The starting design is a 73-residue minibinder modelled against a galectin, one of a family of sugar-binding proteins.

Target sequence: MAGVLIQNMSFKVGQTLTITGVPKPDSTNFAINIGHSPEDIALHMNPRFDAHGDQCTIVCNSFQSGSWCEEHRDNNFPFIQDKEFQIKITFTNEEFLVTLPDGSEIHFPNRQGSEKYKYMHFEGEVRIQGVEIK

Starting binder sequence: VSEDDLEIEFEYEVEDPDELDENGKPKRERLTIRFRKAQLEEPMRVSFPAPGEDVFIEFEPDGSVEVTEVPRQ

The predicted pose of the binder on its target:
């Protein structure tokens, strides 16, 4: 298993997930995964400093039954290597709302439509310092 | 801290061999998880890779904590 995995901590509609972390000084990318299982990810949020042919791009997708779905891309990139960030995530059965460190927002469809997720996986070149659900 | 608010905090060794402290030892990171005491019908599990092993931390509904360290093969 790569990265930090949290299982059976329920994240539900109406709650706010706050994530605090620091990208490594030479980070190329990292990812935040929220879903049901490793095979069933409702939100894969992947800030890319320099990875997969992308620079300073946030790529979001879902992973259903072993397959990636349609990517959403955002070039507003308020992440800095070696600098602490805080993001906030909330959702409804229709979409995820990701509030970035600069206060800007990403809207990504909740393709599975679930009102509860219990699988969280943080991977890539990031040090995760805080995970809070309120 | 109310009865409905729970906080757990632990340190873990960063797996990256380039992440070393000033003494040449693996860098350590502190992770705090905060959540409501909403239904812990199943144990909550936190796991992460450490040098040479996988670490599993299990939080039971009764408040007990179990740590398991499994050597990586």
């Amino acid at each position: 298993m790569a990265g930090v995995l949290i299982q059976n901590m329920s994240f539900k509609v109406g709650q706010t997930l706050t994530i605090t972390g620091v990208p490594k000084p030479d980070s190329t990318n990292f990812a935040i995964n929220i879903g049901h299982s490793p095979e069933d990810i409702a939100l894969h949020m992947n800030p890319r400093f320099d990875a997969h042919g992308d620079q300073c791009t946030i790529v979001c997708n879902s992973f259903q039954s072993g397959s990636w779905c349609e990517e959403h891309r955002d070039n507003n990139f308020p992440f800095i290597q070696d600098k602490e960030f805080q993001i906030k995530i909330t959702f409804t059965n229709e979409e995820f709302l990701v509030t970035l460190p600069d206060g800007s927002e990403i809207h990504f469809p909740n393709r599975q439509g679930s009102e509860k997720y219990k699988y969280m996986h943080f991977e890539g070149e990031v040090r995760i310092q805080g995970v809070e659900i309120k | 801290v109310s009865e409905d608010d729970l906080e757990i905090e632990f340190e873990y060794e960063v797996e990256d061999p380039d992440e070393l402290d000033e003494n040449g030892k693996p860098k350590r990171e502190r992770l705090t998880i905060r959540f409501r005491k909403a239904q812990l019908e199943e144990p909550m599990r936190v796991s992460f890779p450490a040098p040479g092993e996988d670490v599993f931390i299990e939080f039971e509904p009764d408040g007990s904590v179990e740590v398991t360290e499994v050597p990586r093969q």

The binder attaches through two strands. Strand 2 pairs its backbone with target Gln129, Val131 and Ile133, and strand 3 with target Leu5 and Gln7. Binder Ile33, Phe35, Met44, Val46 and Phe48 cover a hydrophobic patch formed by target Val4, Ile6 and Met9. At the edges, acidic binder residues form salt bridges to target Lys24, Lys118 and Arg127. All structures and effects here come from a prediction model and may not reflect real binding.

Each mutant is built on the baseline, the best design so far. Residues belong to the binder unless marked as the target's.

The Thr32 to Ile mutant should bind about as well as the baseline. Both residues hydrogen-bond to target Gln129 and Val131 through the backbone of strand 2. Both are also beta-branched, a shape that suits strands, so the hydroxyl appears dispensable.

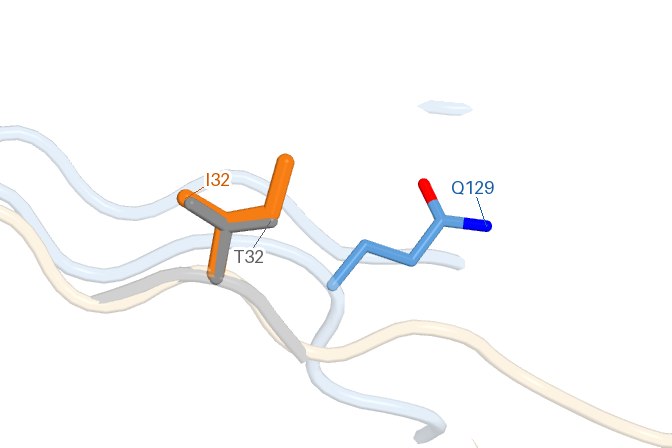
Thr32 to Ile beside target Gln129, with the old side chain in gray, the new one in orange and the target in blue. Dashes in these pictures mark polar contacts in a single prediction; the description keeps to bonds found in a majority of the models.

Glu29 to Leu is likely neutral for binding. At the start of strand 2, glutamate makes a salt bridge to target Arg127 and a hydrogen bond to target Gln129. Leucine keeps only the packing against that arginine, while Arg34 gains a salt bridge to target Glu132. The glutamate's polar contacts seem replaceable.

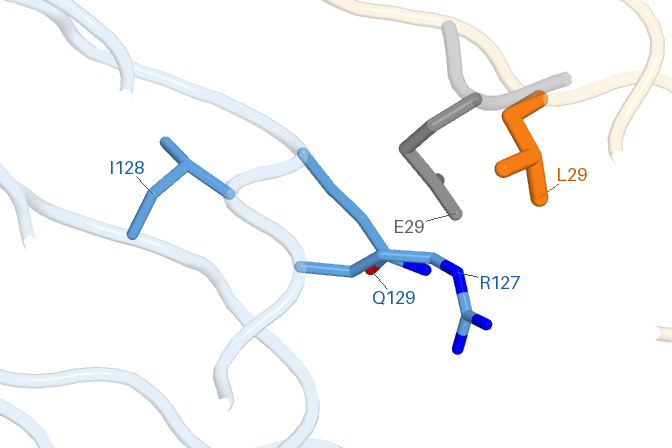
Glu29 to Leu, with target Arg127, Ile128 and Gln129.

The takeaway for Asp16 to Glu with Ile33 to Thr: predicted binding deteriorates. Loop residue 16 switches its salt bridge from target Lys24 to Arg127. In strand 2, threonine leaves target Ile6 and Met9 to hydrogen-bond with the backbone of target Ile128, and the whole pose shifts. A polar group may suit the hydrophobic patch poorly, but either substitution could be responsible.

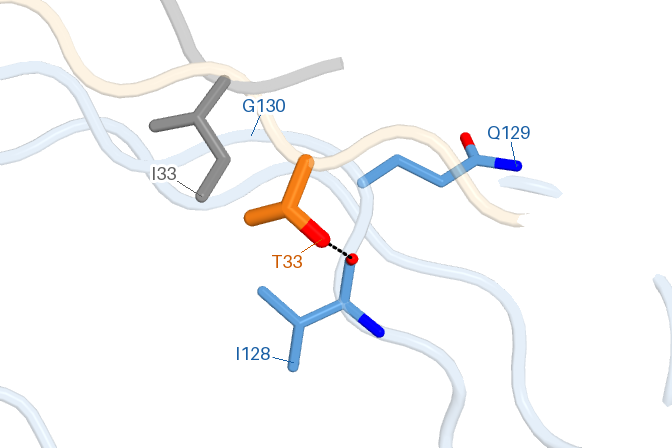
Ile33 to Thr near target Ile128, Gln129 and Gly130, with the old binder laid onto the new pose.

The Met44 to Tyr mutant should bind less avidly than the baseline. In strand 3, methionine lies against target Ile6, Asn8 and Met9. Tyrosine keeps the latter two, but both it and Ile33 lose touch with target Ile6. A rigid ring may fit here less well than a flexible chain.

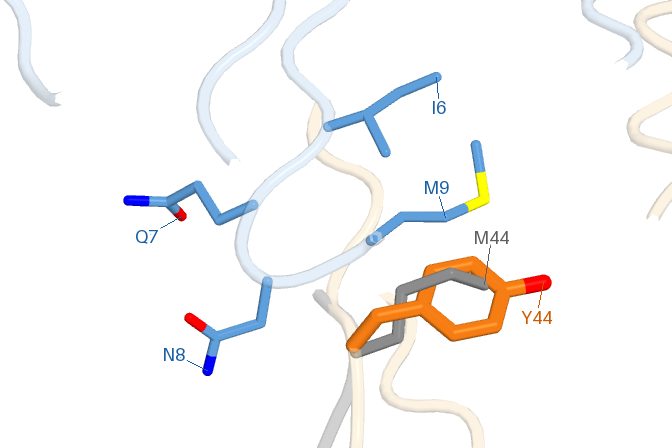
Met44 to Tyr, with target Ile6, Gln7, Asn8 and Met9.

Arg45 to Lys with Asp54 to Glu is likely neutral. Lysine preserves the strand 3 backbone pairing with target Gln7 and also rests against it. In strand 4, glutamate gives up the aspartate's faint contact with target Met1. Both substitutions conserve charge, which may be why they are tolerated, and the baseline stays.

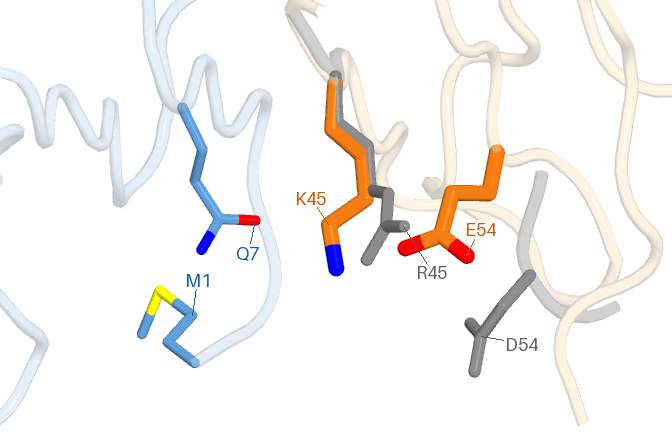
Arg45 to Lys and Asp54 to Glu, with target Met1 and Gln7.

For Asp54 to Asn, predicted binding deteriorates. The faint contact with target Met1 disappears, but it does so with glutamate too, so contacts do not explain the result. The missing negative charge is a possible cause.

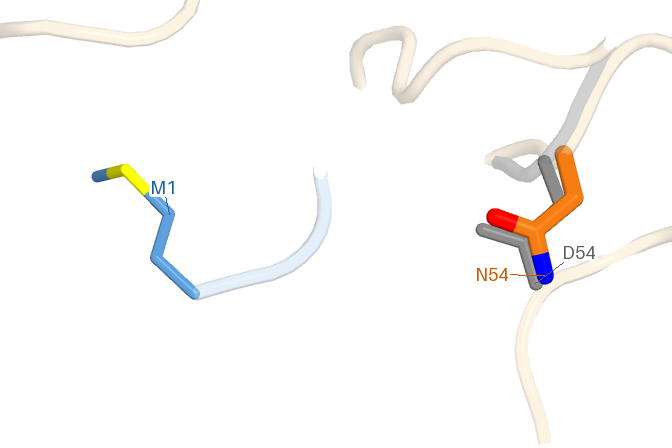
Asp54 to Asn, with target Met1.

The Pro49 to His mutant should bind less avidly than the baseline. Proline, in strand 3, nestles against target Ala2 and Gly3, whereas histidine touches target Met1 instead. Proline's compact ring and constrained backbone may suit this spot beside the target's N-terminus.

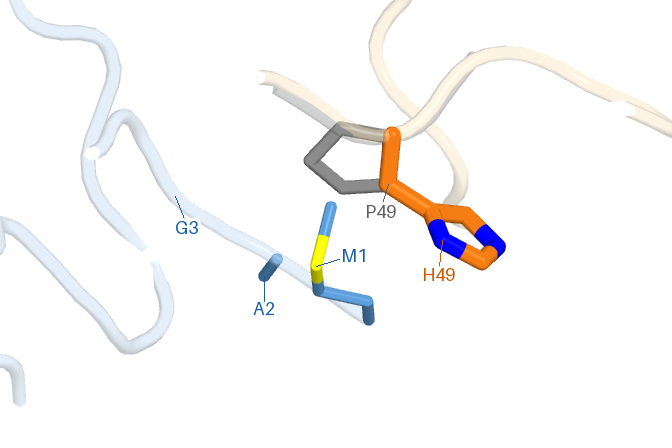
Pro49 to His, with target Met1, Ala2 and Gly3.

Glu29 to His is likely beneficial for binding, and it becomes the baseline. Histidine packs against target Arg127, giving up the salt bridge and the hydrogen bond to target Gln129, while Asp18 gains a salt bridge to target Lys24. Leucine makes the same direct contact without a predicted gain, so the ring may matter, perhaps by lying against the arginine's flat guanidinium group.

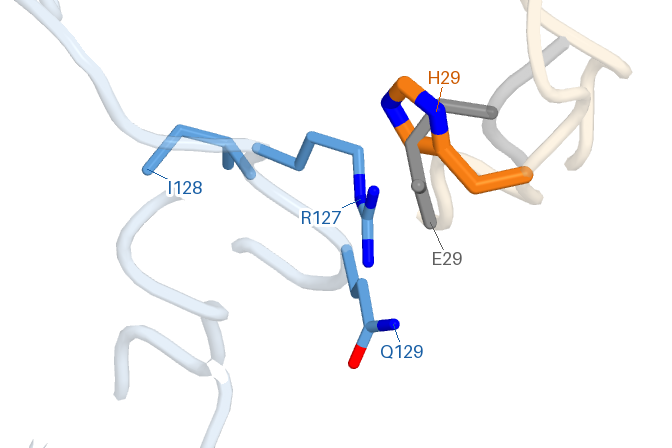
Glu29 to His, with target Arg127, Ile128 and Gln129.

Here's the takeaway for Pro49 to Ile: predicted binding deteriorates sharply. Isoleucine still touches target Gly3 and adds a backbone hydrogen bond to it, which proline, lacking an amide hydrogen, cannot donate. Elsewhere, Asp18 loses target Lys24 and approaches the like-charged target Asp26. The added bond apparently does not make up for losing proline's shape.

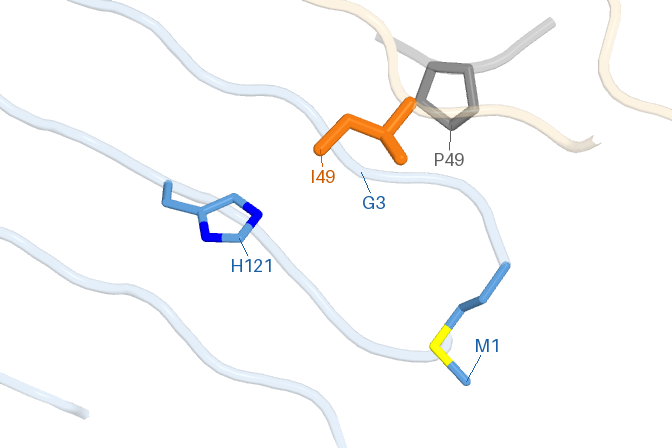
Pro49 to Ile, with target Met1, Gly3 and His121.

The mutant combining Arg30 to Ile and Thr32 to Ile should bind far more avidly than the baseline, and replaces it. Residue 30 still only grazes target Ile128 and Gln129, residue 32 keeps its backbone bonds, and Asp18 and Glu19 lose salt bridges, so contacts do not explain the gain. Isoleucines may stabilize strand 2, and removing Arg30 takes a positive charge from the vicinity of target Arg127. Ile32 alone looked neutral on the starting design, which points to Ile30 or the combination, though Ile30 is untested alone.

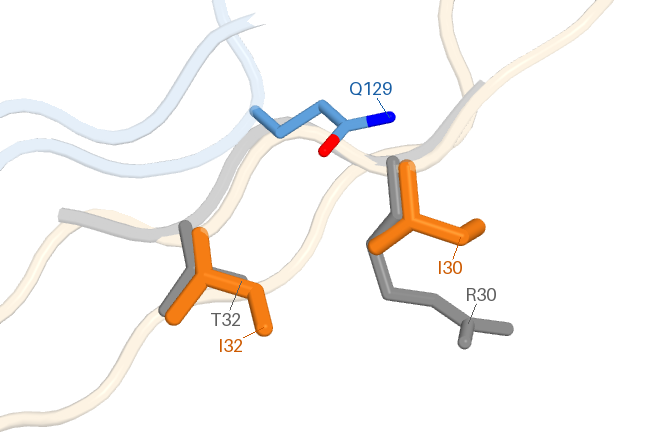
Thr32 to Ile and Arg30 to Ile, with target Gln129.

Ser2 to Asn is likely neutral. Neither small polar residue makes lasting contact with the target from this N-terminal loop.

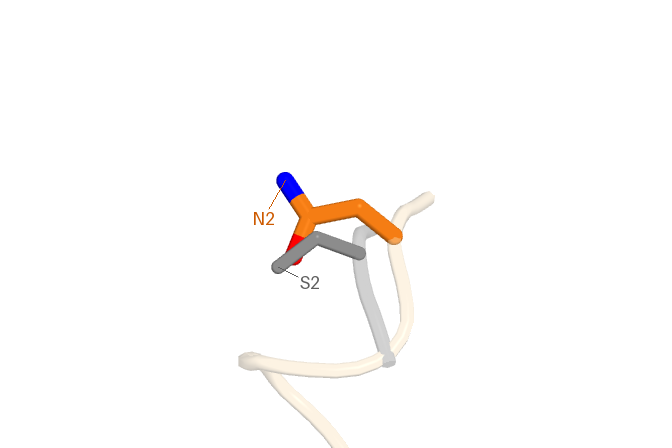
Ser2 to Asn, with no target residue close enough to draw.

With Thr68 to Arg, predicted binding holds steady. This strand 5 position is off the interface before and after. Glu19 regains its salt bridge to target Arg127, with no evident benefit.

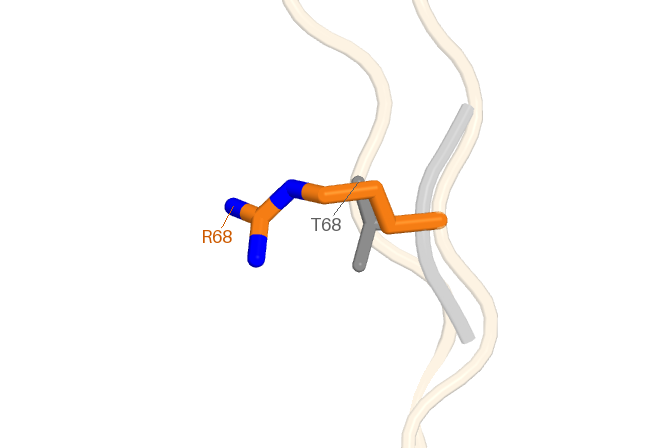
Thr68 to Arg, with no target residue close enough to draw.

The mutant combining Glu7 to Gln and Phe35 to Leu should bind far less avidly than the baseline. Glutamine removes a like-charge pairing between strand 1 and target Glu132, which ought to help. In strand 2, however, phenylalanine packs against target Met9, while the smaller leucine only brushes target Met9 and Ile133. Lost aromatic packing is the more plausible cause, though the substitutions are not separated.

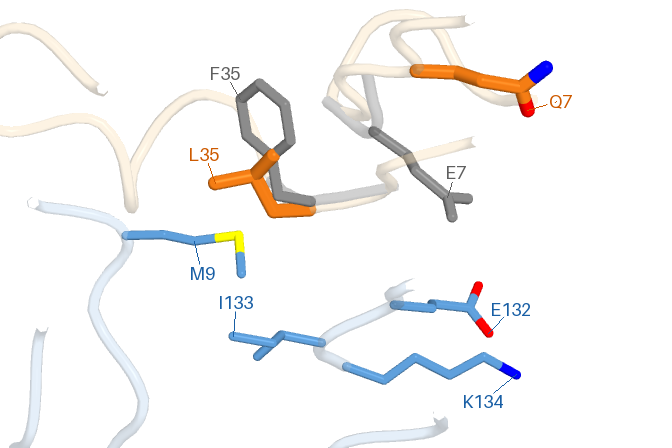
Phe35 to Leu and Glu7 to Gln, with target Met9, Glu132, Ile133 and Lys134.

Ile32 to Pro with Phe48 to Tyr is likely very detrimental. Proline keeps the backbone bond to target Val131 and presses against target Gln129 and Gly130, but loses the backbone bond to that glutamine. In strand 3, tyrosine covers target Val4 as phenylalanine does. Broken strand pairing is the natural suspect, although the added hydroxyl may contribute.

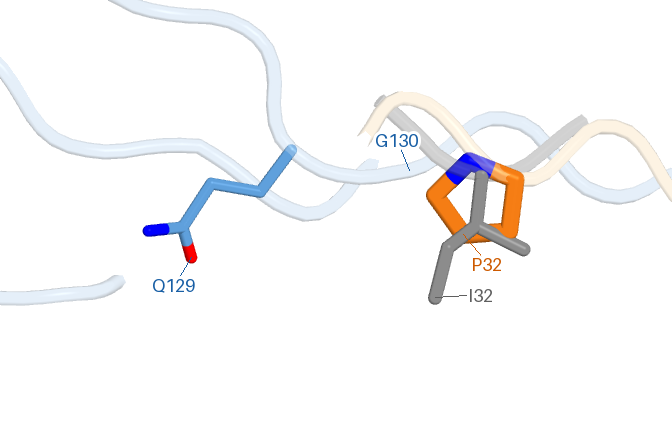
Ile32 to Pro, with target Gln129 and Gly130.

The takeaway for Pro49 to Val: predicted binding deteriorates sharply. Valine trades packing on target Met1 and Gly3 for target Ala2. As with isoleucine, a backbone bond to target Gly3 forms and Asp18 nears target Asp26. The repeated pattern suggests that proline's geometry matters more than hydrophobicity or longer strand pairing.

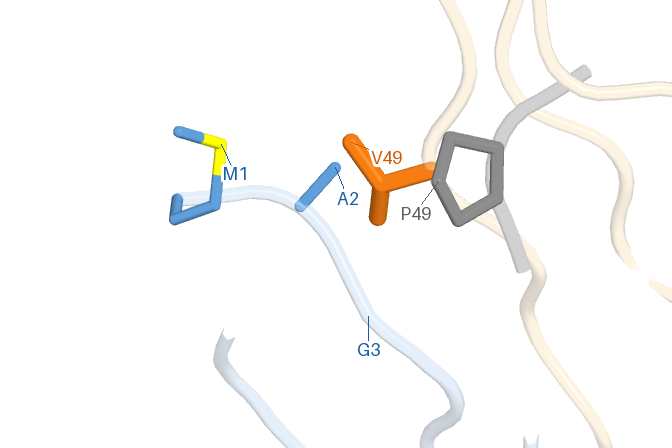
Pro49 to Val, with target Met1, Ala2 and Gly3.

The mutant combining Leu6 to Arg and Val14 to Thr should bind more avidly than the baseline, and both substitutions carry forward. Neither loop position 6 nor strand 1 position 14 makes lasting target contact, before or after. Glu19 recovers its salt bridge to target Arg127, but like charges also draw together: Glu19 with target Asp82, and Lys27 with target Arg127. The contacts offer no clear explanation, and these more polar residues may act through the binder's own fold.

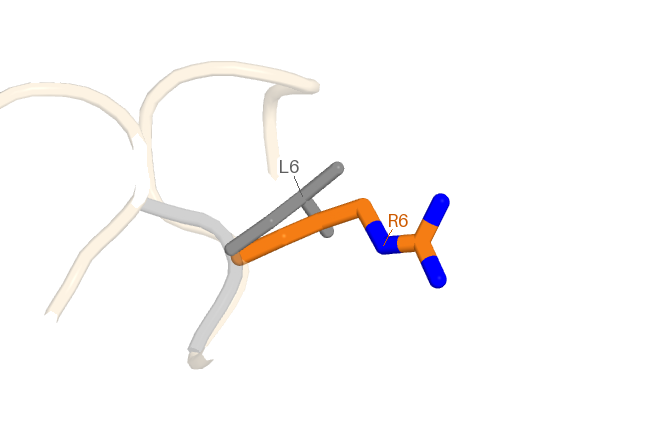
Leu6 to Arg, with no target residue close enough to draw.

Ile32 to Tyr is likely very detrimental to binding. Tyrosine retains the backbone pairing, packs against target Gln129 and Gly130, and hydrogen-bonds to target Thr20, while Asp16 loses its salt bridge to target Lys24. The added contacts do not account for the drop. The ring may be too bulky where threonine and isoleucine both fit.

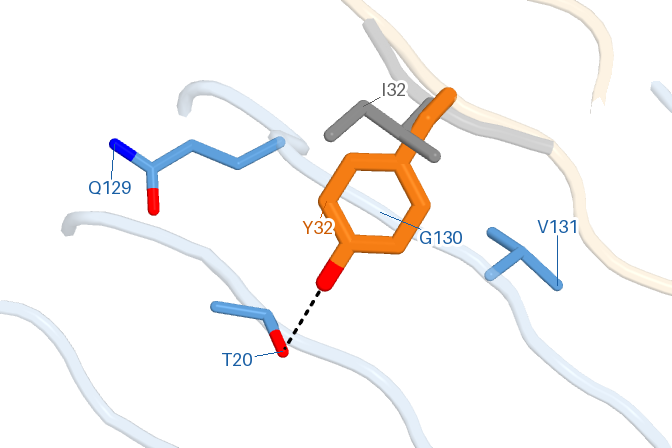
Ile32 to Tyr, with target Thr20, Gln129, Gly130 and Val131.

For Ser47 to Val, predicted binding holds steady. Both residues touch target Met1 and pair with target Leu5 through the backbone of strand 3, so either small side chain seems to serve. Phe56 loses contact with target Met1 at no apparent cost.

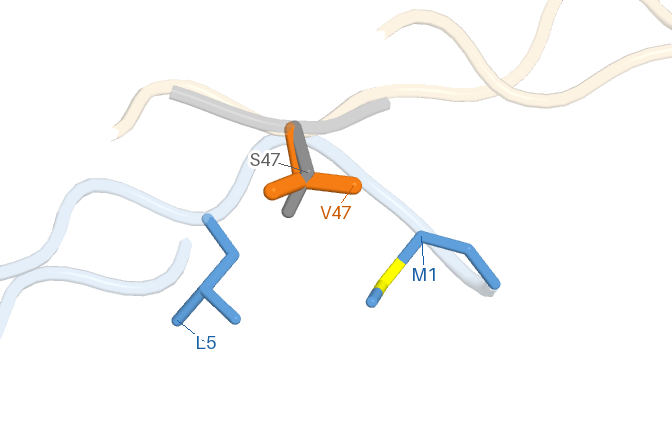
Ser47 to Val, with target Met1 and Leu5.

The mutant combining Val46 to Met and Asp54 to Leu should bind far less avidly than the baseline. Methionine extends valine's contact with target Ile6 to target Val4. Leucine loses the aspartate's contact with target Met1, and Ser47, Pro49 and Phe56 lose that residue too. The longer side chain may crowd the patch, or the loss of charge at 54 may hurt, as suspected for asparagine.

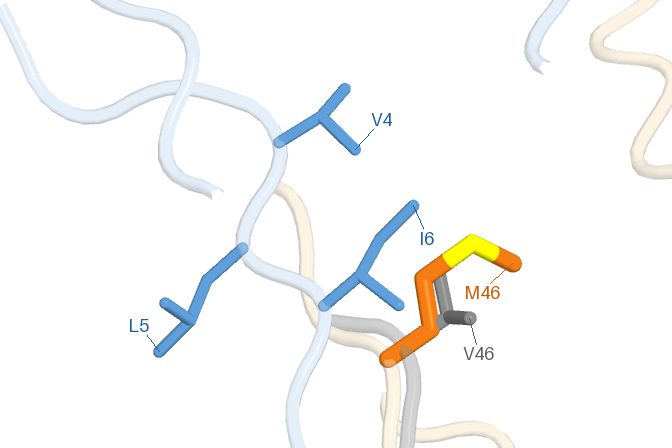
Val46 to Met, with target Val4, Leu5 and Ile6.

The best design overall carries Leu6 to Arg, Val14 to Thr, Glu29 to His, Arg30 to Ile and Thr32 to Ile. It is predicted to bind far better than the start, with a confidently modelled interface.

Final binder sequence: VSEDDREIEFEYETEDPDELDENGKPKRHILIIRFRKAQLEEPMRVSFPAPGEDVFIEFEPDGSVEVTEVPRQ

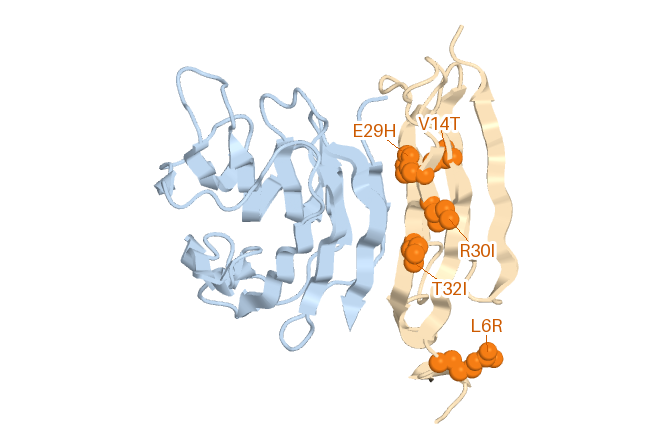
The final complex, with the target in pale blue, the binder in pale orange and the side chains that differ from the start as orange spheres.

For this galectin, the predictions favor a binder that pairs backbones along both target strands: residues 32 and 34 with target Gln129, Val131 and Ile133, and residues 45 and 47 with target Gln7 and Leu5. They favor beta-branched residues in strand 2, with isoleucine at 30 and 32 together, and histidine at 29 against target Arg127. The hydrophobic contacts are best left to Ile33 on target Val131, Phe35 and flexible Met44 on target Met9, Val46 on target Ile6, and Phe48 on target Val4, although only position 44 is tested alone among these. Near the target's N-terminus, the preference is for proline at 49 and probably an acidic residue at 54. Salt bridges to target Lys12, Lys24, Lys118, Arg127 and Glu132 line the edges, and the polar pair Arg6 and Thr14 is favored away from the interface.

The predictions argue against replacing Pro49, placing tyrosine at 32 or 44, or removing the charge at 54. With less certainty, they also disfavor proline at 32, a polar residue at 33, a smaller one at 35 and a longer one at 46. Added contacts alone are a poor guide here, since several mutants gain hydrogen bonds and are still predicted to bind much worse.